The target is the C-deglycosylation enzyme beta subunit from Actinomycetes.

Target sequence: MFDRYILVPGSLENDLDAGEVVGFRVRVRAGYYRGFRLAMLEELRVTVDGVTYGRKDVTLEVGKGAPRSLDELETEFEQAWEFGEPATLHVRLAGGLAPGAHGIELYERIRISYFPKPAEYTLAGVQVVA

Starting minibinder sequence: SVKELIKEAREWNENMLKTFGKPPKDRKLIFKNFLKMLKNTFEDYKGSFSEEEKEEFKEEVEKLLEEYKEELKGLEEEIEELKKALQ

The two are predicted to dock like this:
Amino acid sequence: MFDRYILVPGSLENDLDAGEVVGFRVRVRAGYYRGFRLAMLEELRVTVDGVTYGRKDVTLEVGKGAPRSLDELETEFEQAWEFGEPATLHVRLAGGLAPGAHGIELYERIRISYFPKPAEYTLAGVQVVA
Amino acid sequence: SVKELIKEAREWNENMLKTFGKPPKDRKLIFKNFLKMLKNTFEDYKGSFSEEEKEEFKEEVEKLLEEYKEELKGLEEEIEELKKALQ
Repeated sequence: MFDRYILVPGSLENDLDAGEVVGFRVRVRAGYYRGFRLAMLEELRVTVDGVTYGRKDVTLEVGKGAPRSLDELETEFEQAWEFGEPATLHVRLAGGLAPGAHGIELYERIRISYFPKPAEYTLAGVQVVA
Repeated sequence: SVKELIKEAREWNENMLKTFGKPPKDRKLIFKNFLKMLKNTFEDYKGSFSEEEKEEFKEEVEKLLEEYKEELKGLEEEIEELKKALQ
């Protein structure tokens, strides 16, 4: 897997809401070489410095729409996530991440209709919070 | 380094061709994606590249375009888009 393509370099930042740090975000590309409807995205997990954030903490922002949880996306059969299109993965975490370098792992699981099992992608990188 | 980025992109492309590239339509899509990956990788890293590294990336892409020239027939728009991004 070309991890440095999937985890867009230099994209890790803390999220602010009304002046408060409410979490962090990173830009990511889909692991599958074709476009797929967002309802086909079964799972996204991000692990930062050994702590895993999943369905309850993660929202995904594809295109100009608002970030949506996987539960919200499971009925999205109109919008696709295309190969090479970065999306923003938001993670809820009060106080966000400390400045400095962080190890990131991303896990994606995608239902592909012709596959006997969903496609799974795991990738890793290091990024810096300013 | 530029050579490492190019090597990783080439390895991904060859792995995709091995896994999914038997049907001609899928093979063509994989090469379209390869060109897009090269373009996006340059855009992702160009802010941190020296002028020498930018030129090296361009040279490595031109080598790949020549190496795969038979497979890239029909993808002239994607090639031009990549070349414009490398300016």

All structures and binding outcomes here are computed predictions, not measurements.

## Design 1

What happens when the starting binder, the first baseline, changes L to V at position 5, E to D at 8, D to E at 26 and K to H at 36?

Prediction: Binding is predicted to be about the same, so the baseline stays. Binder D8 and E26 preserve the salt bridges to target R4 and R34. Position 5 loses target R4 and position 36 its hydrogen bond to target F83, perhaps offset by a new bridge from binder E4 to target R4.

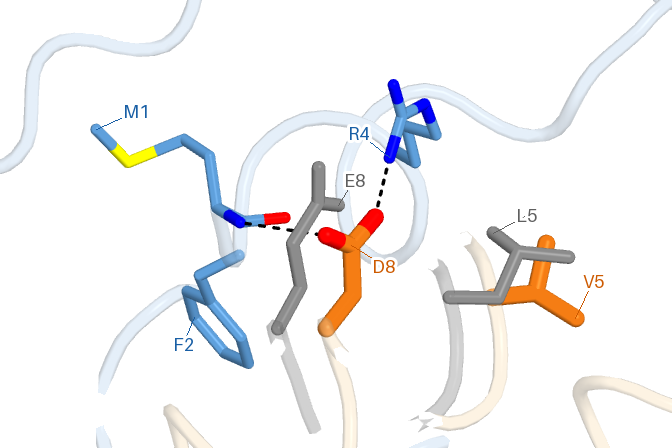
E to D at position 8 and L to V at 5 near target M1, F2 and R4, with old side chains gray, new ones orange and target residues blue. Dashes in these pictures mark polar contacts in a single prediction; the text goes by what most predictions agree on, which may be fewer bonds.

## Design 2

What about E to I at position 4 and A to P at 9?

Prediction: The calculation strongly disfavors the pair. Position 9 no longer rests on target F2, and binder L5 and E8 lose target R4. Proline lacks a backbone hydrogen-bond donor and may distort the first helix.

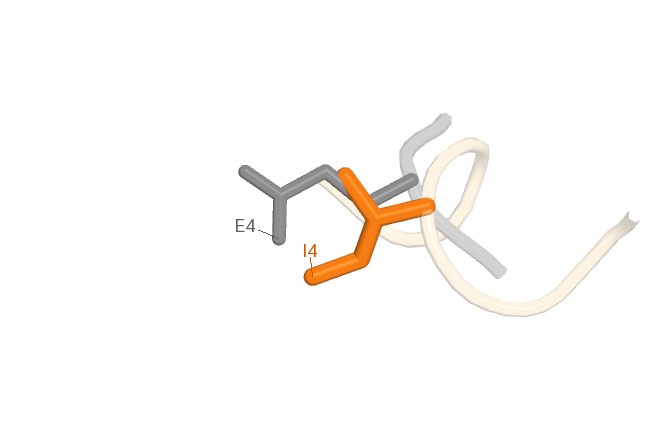
E to I at position 4, with the old binder laid onto the new pose.

## Design 3

How do F to Y at position 20 and L to Y at 29 fare?

Prediction: This design is predicted to bind better and becomes the baseline. Binder Y20 still lies against target Y33 and F115, and binder Y29 against target Y33 and R34. With the same partners as before, the contacts leave the gain unexplained.

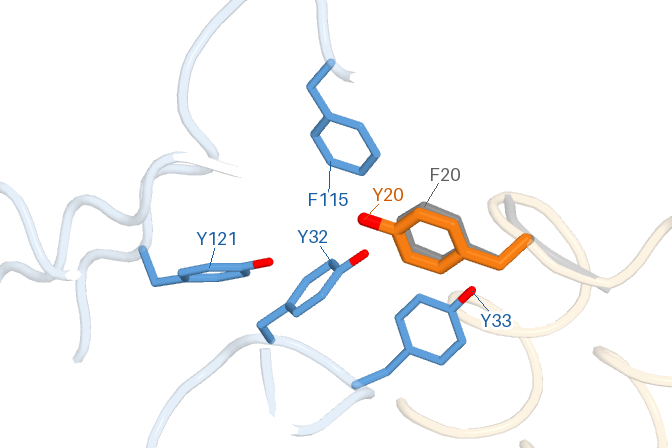
F to Y at position 20, near target Y32, Y33, F115 and Y121.

## Design 4

What follows from A to Q at position 9 and I to S at 30?

Prediction: The changes are predicted to destabilize the complex greatly. Binder A9 and I30 touch target F2 and Y33, respectively, in the baseline, but this design cannot be placed reliably. Polar side chains may suit those rings poorly.

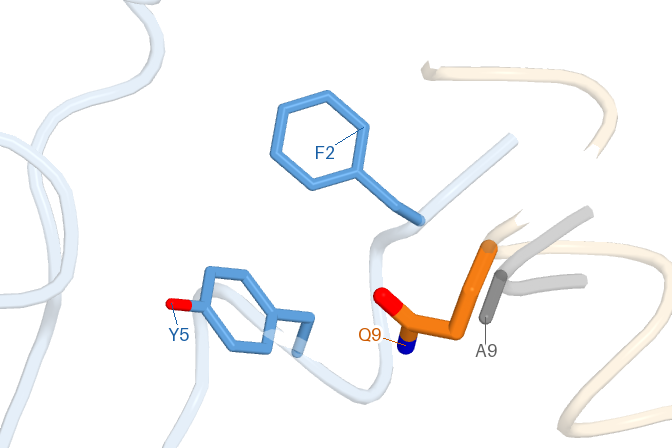
A to Q at position 9, near target F2 and Y5.

## Design 5

What if M changes to F at both positions 16 and 37?

Prediction: Modelled binding is far worse, with no dependable binding geometry. In the baseline, binder M16 only grazes target Y33, while binder M37 nestles against target F2 and Y5. Rigid rings may not fit where flexible methionine does.

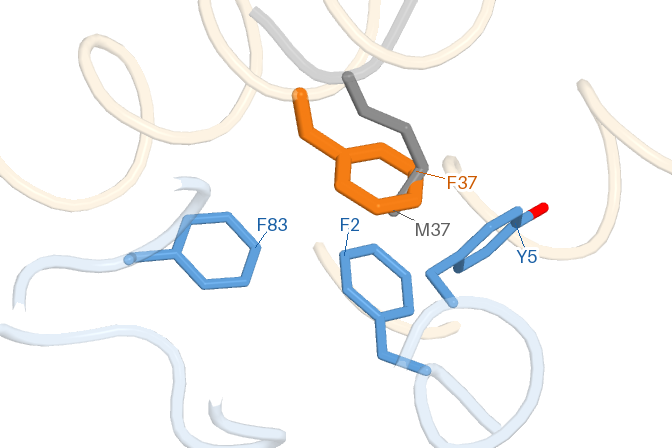
M to F at position 37, near target F2, Y5 and F83.

## Design 6

What is the effect of Y to K at position 20 and N to S at 40?

Prediction: The calculation disfavors this design. Position 20 keeps target Y33 but loses F115, the short serine gives up a hydrogen bond to target Y5, and binder I30 leaves target Y33. Either change could be responsible.

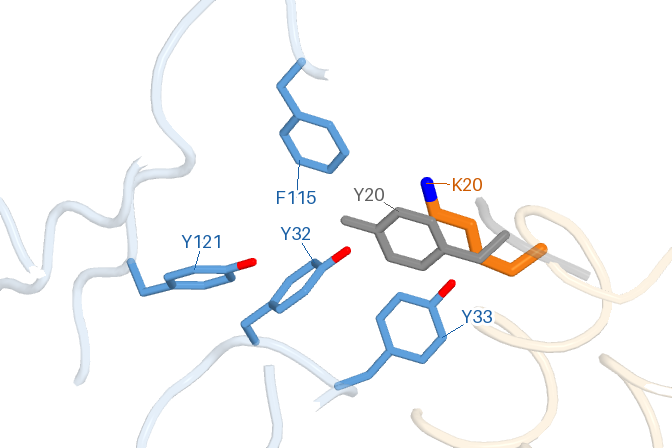
Y to K at position 20, near target Y32, Y33 and F115.

## Design 7

How does the complex respond to D to I at position 44 and Y to N at 45?

Prediction: It is predicted to be much less stable, and its arrangement becomes uncertain. Both original residues, on the second helix, touch target P9. Binder D44 also forms a salt bridge with target R29, which isoleucine cannot do.

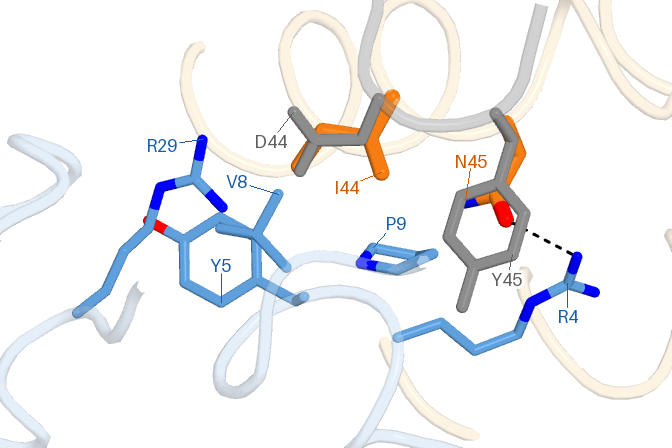
D to I at position 44 and Y to N at 45, near target P9 and R29.

## Design 8

What about I to E at position 30 and M to Q at 37?

Prediction: The design is predicted to bind far worse. Binder E30 scarcely reaches target Y33, where isoleucine packs, while binder Q37 retains target F2 and Y5. Holding polar groups against these rings probably carries a cost even where contact survives.

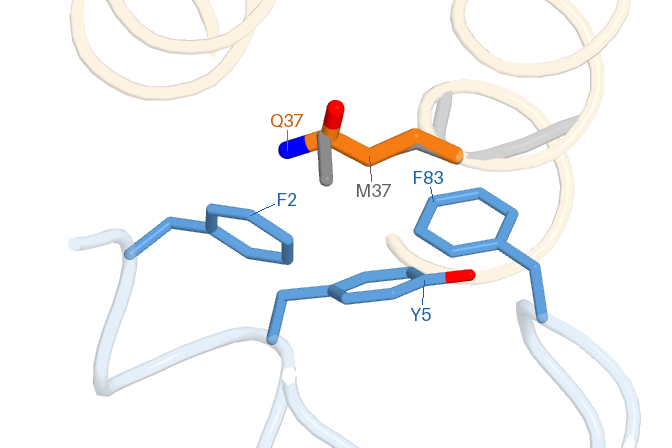
M to Q at position 37, near target F2, Y5 and F83.

## Design 9

What comes of E to K at position 8, Y to F at 20, Y to R at 29 and N to Q at 33?

Prediction: The calculation heavily disfavors the set and finds no trustworthy placement. The new positive charges at 8 and 29 may repel target R4 and R34. Glutamine may also disrupt the hydrogen bond from binder N33 to the backbone of target Y33.

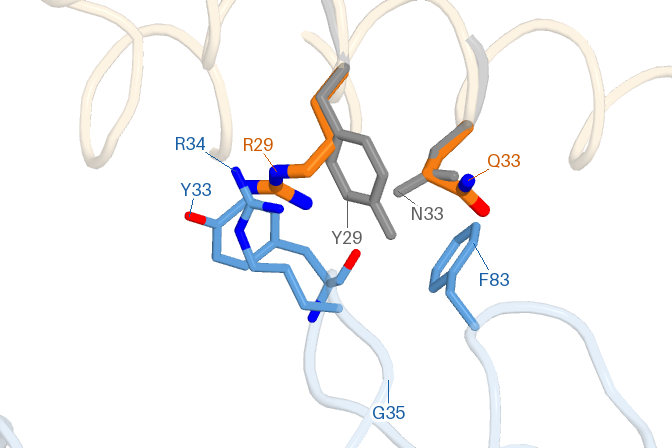
N to Q at position 33 and Y to R at 29, laid onto the baseline pose near target Y33, R34 and F83.

## Design 10

What comes of E to Q at position 8, Y to I at 29, N to I at 40 and D to E at 44?

Prediction: These changes are predicted to stabilize the complex, and all enter the baseline. Binder I40 gives up the hydrogen bond to target Y5 but packs against both Y5 and G84. Binder I29 and E44 keep their partners, and binder W12 gains target M1 and Y33. The added packing may outweigh the lost salt bridge between position 8 and target R4, though no change is isolated.

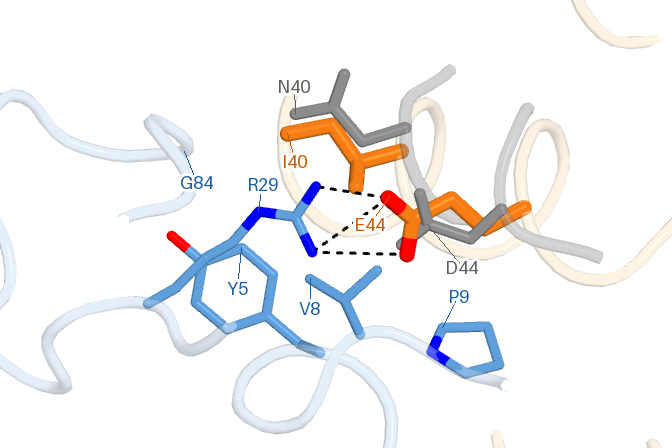
N to I at position 40 and D to E at 44, near target Y5, P9, R29 and G84.

## Design 11

How do N to G at position 33, K to R at 36, E to L at 44 and Y to R at 45 fare?

Prediction: Computed binding is much worse, and the binder's position is unresolved. Glycine removes the side chain that bonds to the backbone of target Y33, and leucine cannot pair with target R29. Both ends of the second helix's contact surface may loosen.

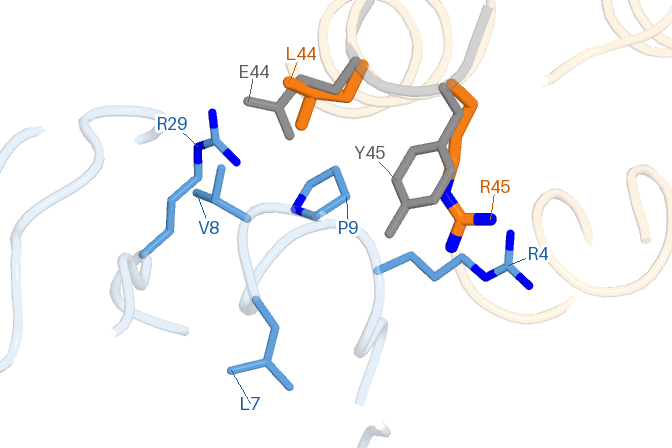
E to L at position 44 and Y to R at 45, laid onto the baseline pose near target R4, P9 and R29.

## Design 12

What happens with A to V at position 9, Y to M at 20, I to M at 30 and E to D at 44?

Prediction: The combination is strongly disfavored by the calculation. Positions 9, 30 and 44 keep their partners, but binder M20 loses target Y32 and F115. Binder L5 also leaves target F2, and binder W12 leaves target M1 and Y33, suggesting that the first helix sits less snugly.

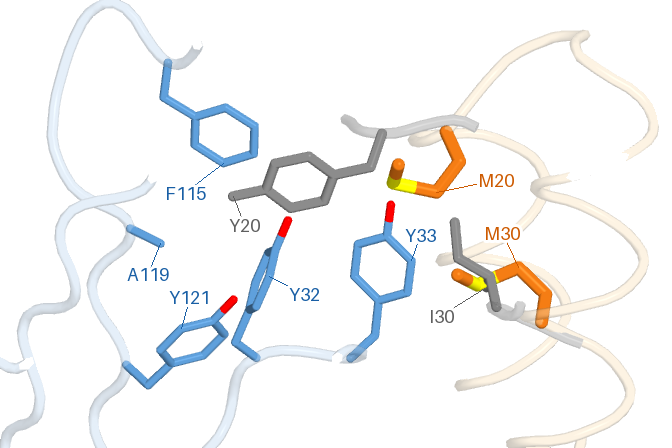
Y to M at position 20 and I to M at 30, near target Y32, Y33 and F115.

## Design 13

What about L to V at position 5, W to K at 12, M to W at 37 and Y to E at 45?

Prediction: They are predicted to destabilize the complex severely, leaving no reliable pose. In the baseline, binder W12 and M37 together cover target M1, F2, Y5, Y33 and F83. Lysine brings charge to this largely hydrophobic surface, and tryptophan at 37 may crowd it.

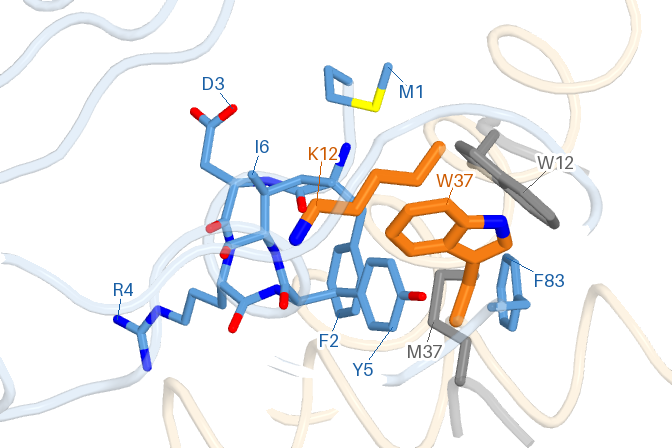
W to K at position 12 and M to W at 37, laid onto the baseline pose near target M1, F2, Y5 and F83.

## Design 14

What is the effect of L to V at position 5 and I to T at 40?

Prediction: The design is predicted to bind worse. Binder V5 keeps target R4 but loses F2, and binder T40 keeps target Y5 but loses G84. Binder K36 and M37 also stop packing against target F83. The smaller side chains probably fill the interface less well.

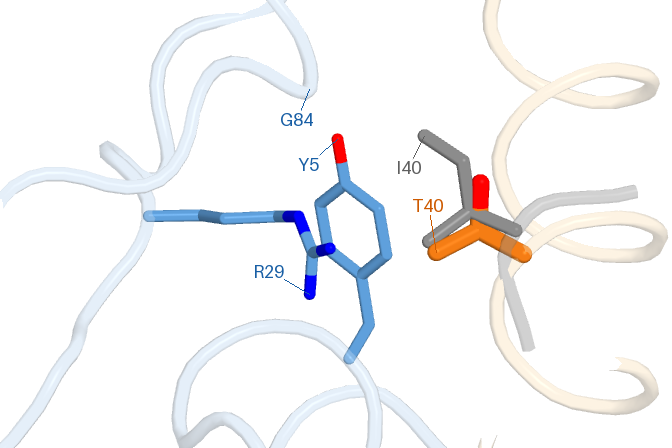
I to T at position 40, near target Y5, R29 and G84.

## Design 15

What follows from Y to M at position 20 and E to I at 44?

Prediction: Expected binding is far worse. Here binder M20 keeps all the tyrosine's partners, while binder I44 retains target P9 but loses the salt bridge to R29. That loss is a plausible cause, although methionine may also be a poor substitute for a ring.

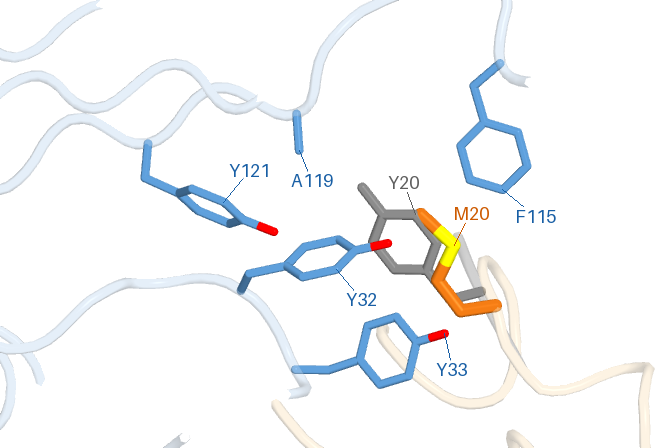
Y to M at position 20, near target Y32, Y33 and F115.

## Design 16

How do T to E at position 19 and T to I at 41 fare?

Prediction: The calculation favors the pair, making this design the baseline. Position 19 has no lasting target contact before or after, while position 41 touches target F2 in both. Isoleucine may suit that ring better than polar threonine, but glutamate could also help by supporting the helix.

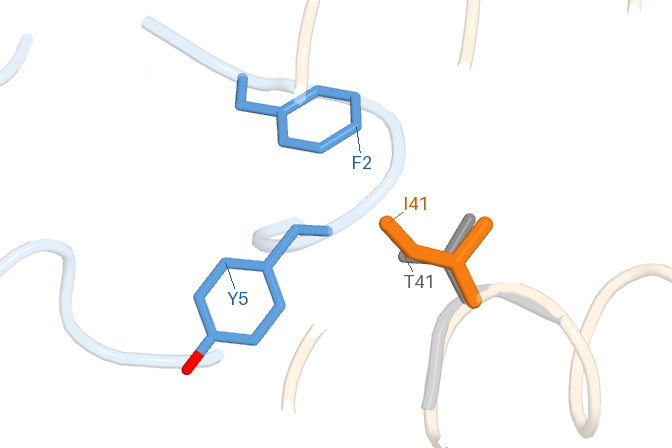
T to I at position 41, near target F2 and Y5.

## What the target wants

Design 16, which carries forward designs 3 and 10, is the best overall and is predicted to bind far better than the start.

Its sequence: SVKELIKQAREWNENMLKEYGKPPKDRKIIFKNFLKMLKIIFEEYKGSFSEEEKEEFKEEVEKLLEEYKEELKGLEEEIEELKKALQ

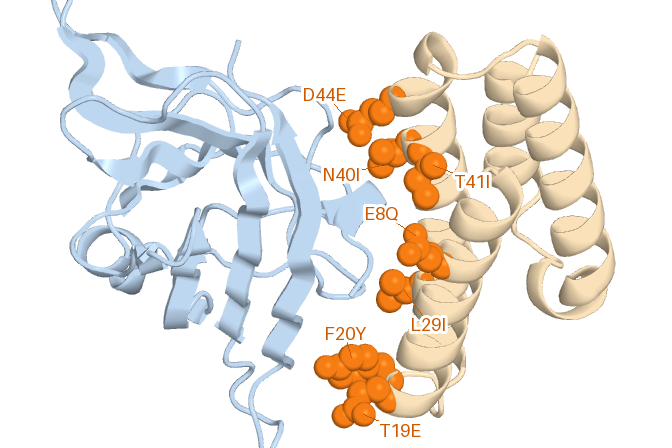
The final complex, with the target pale blue, the binder pale orange and side chains that differ from the start as orange spheres.

The predictions favor two helices covering the target's aromatic residues with mostly hydrophobic side chains. Binder L5, A9, M37 and I41 surround target F2, binder I40 meets target Y5 and G84, and binder W12, M16, Y20, I29 and I30 gather around target Y33. Since changes come in groups, individual preferences are inferences: a small residue at 9, aromatics at 12 and 20, methionine at 37, and isoleucine at 30, 40 and 41. Position 29 accepts several hydrophobic shapes.

The favored designs also keep acids at 26 and 44, opposite target R34 and R29, and hydrogen bonds from binder N33 and K36 to the target backbone. The salt bridge at position 8 appears dispensable. The predictions argue against proline at 9, polar residues at 30, polar or aromatic replacements at 37, lysine or methionine at 20, and removing the acid at 44.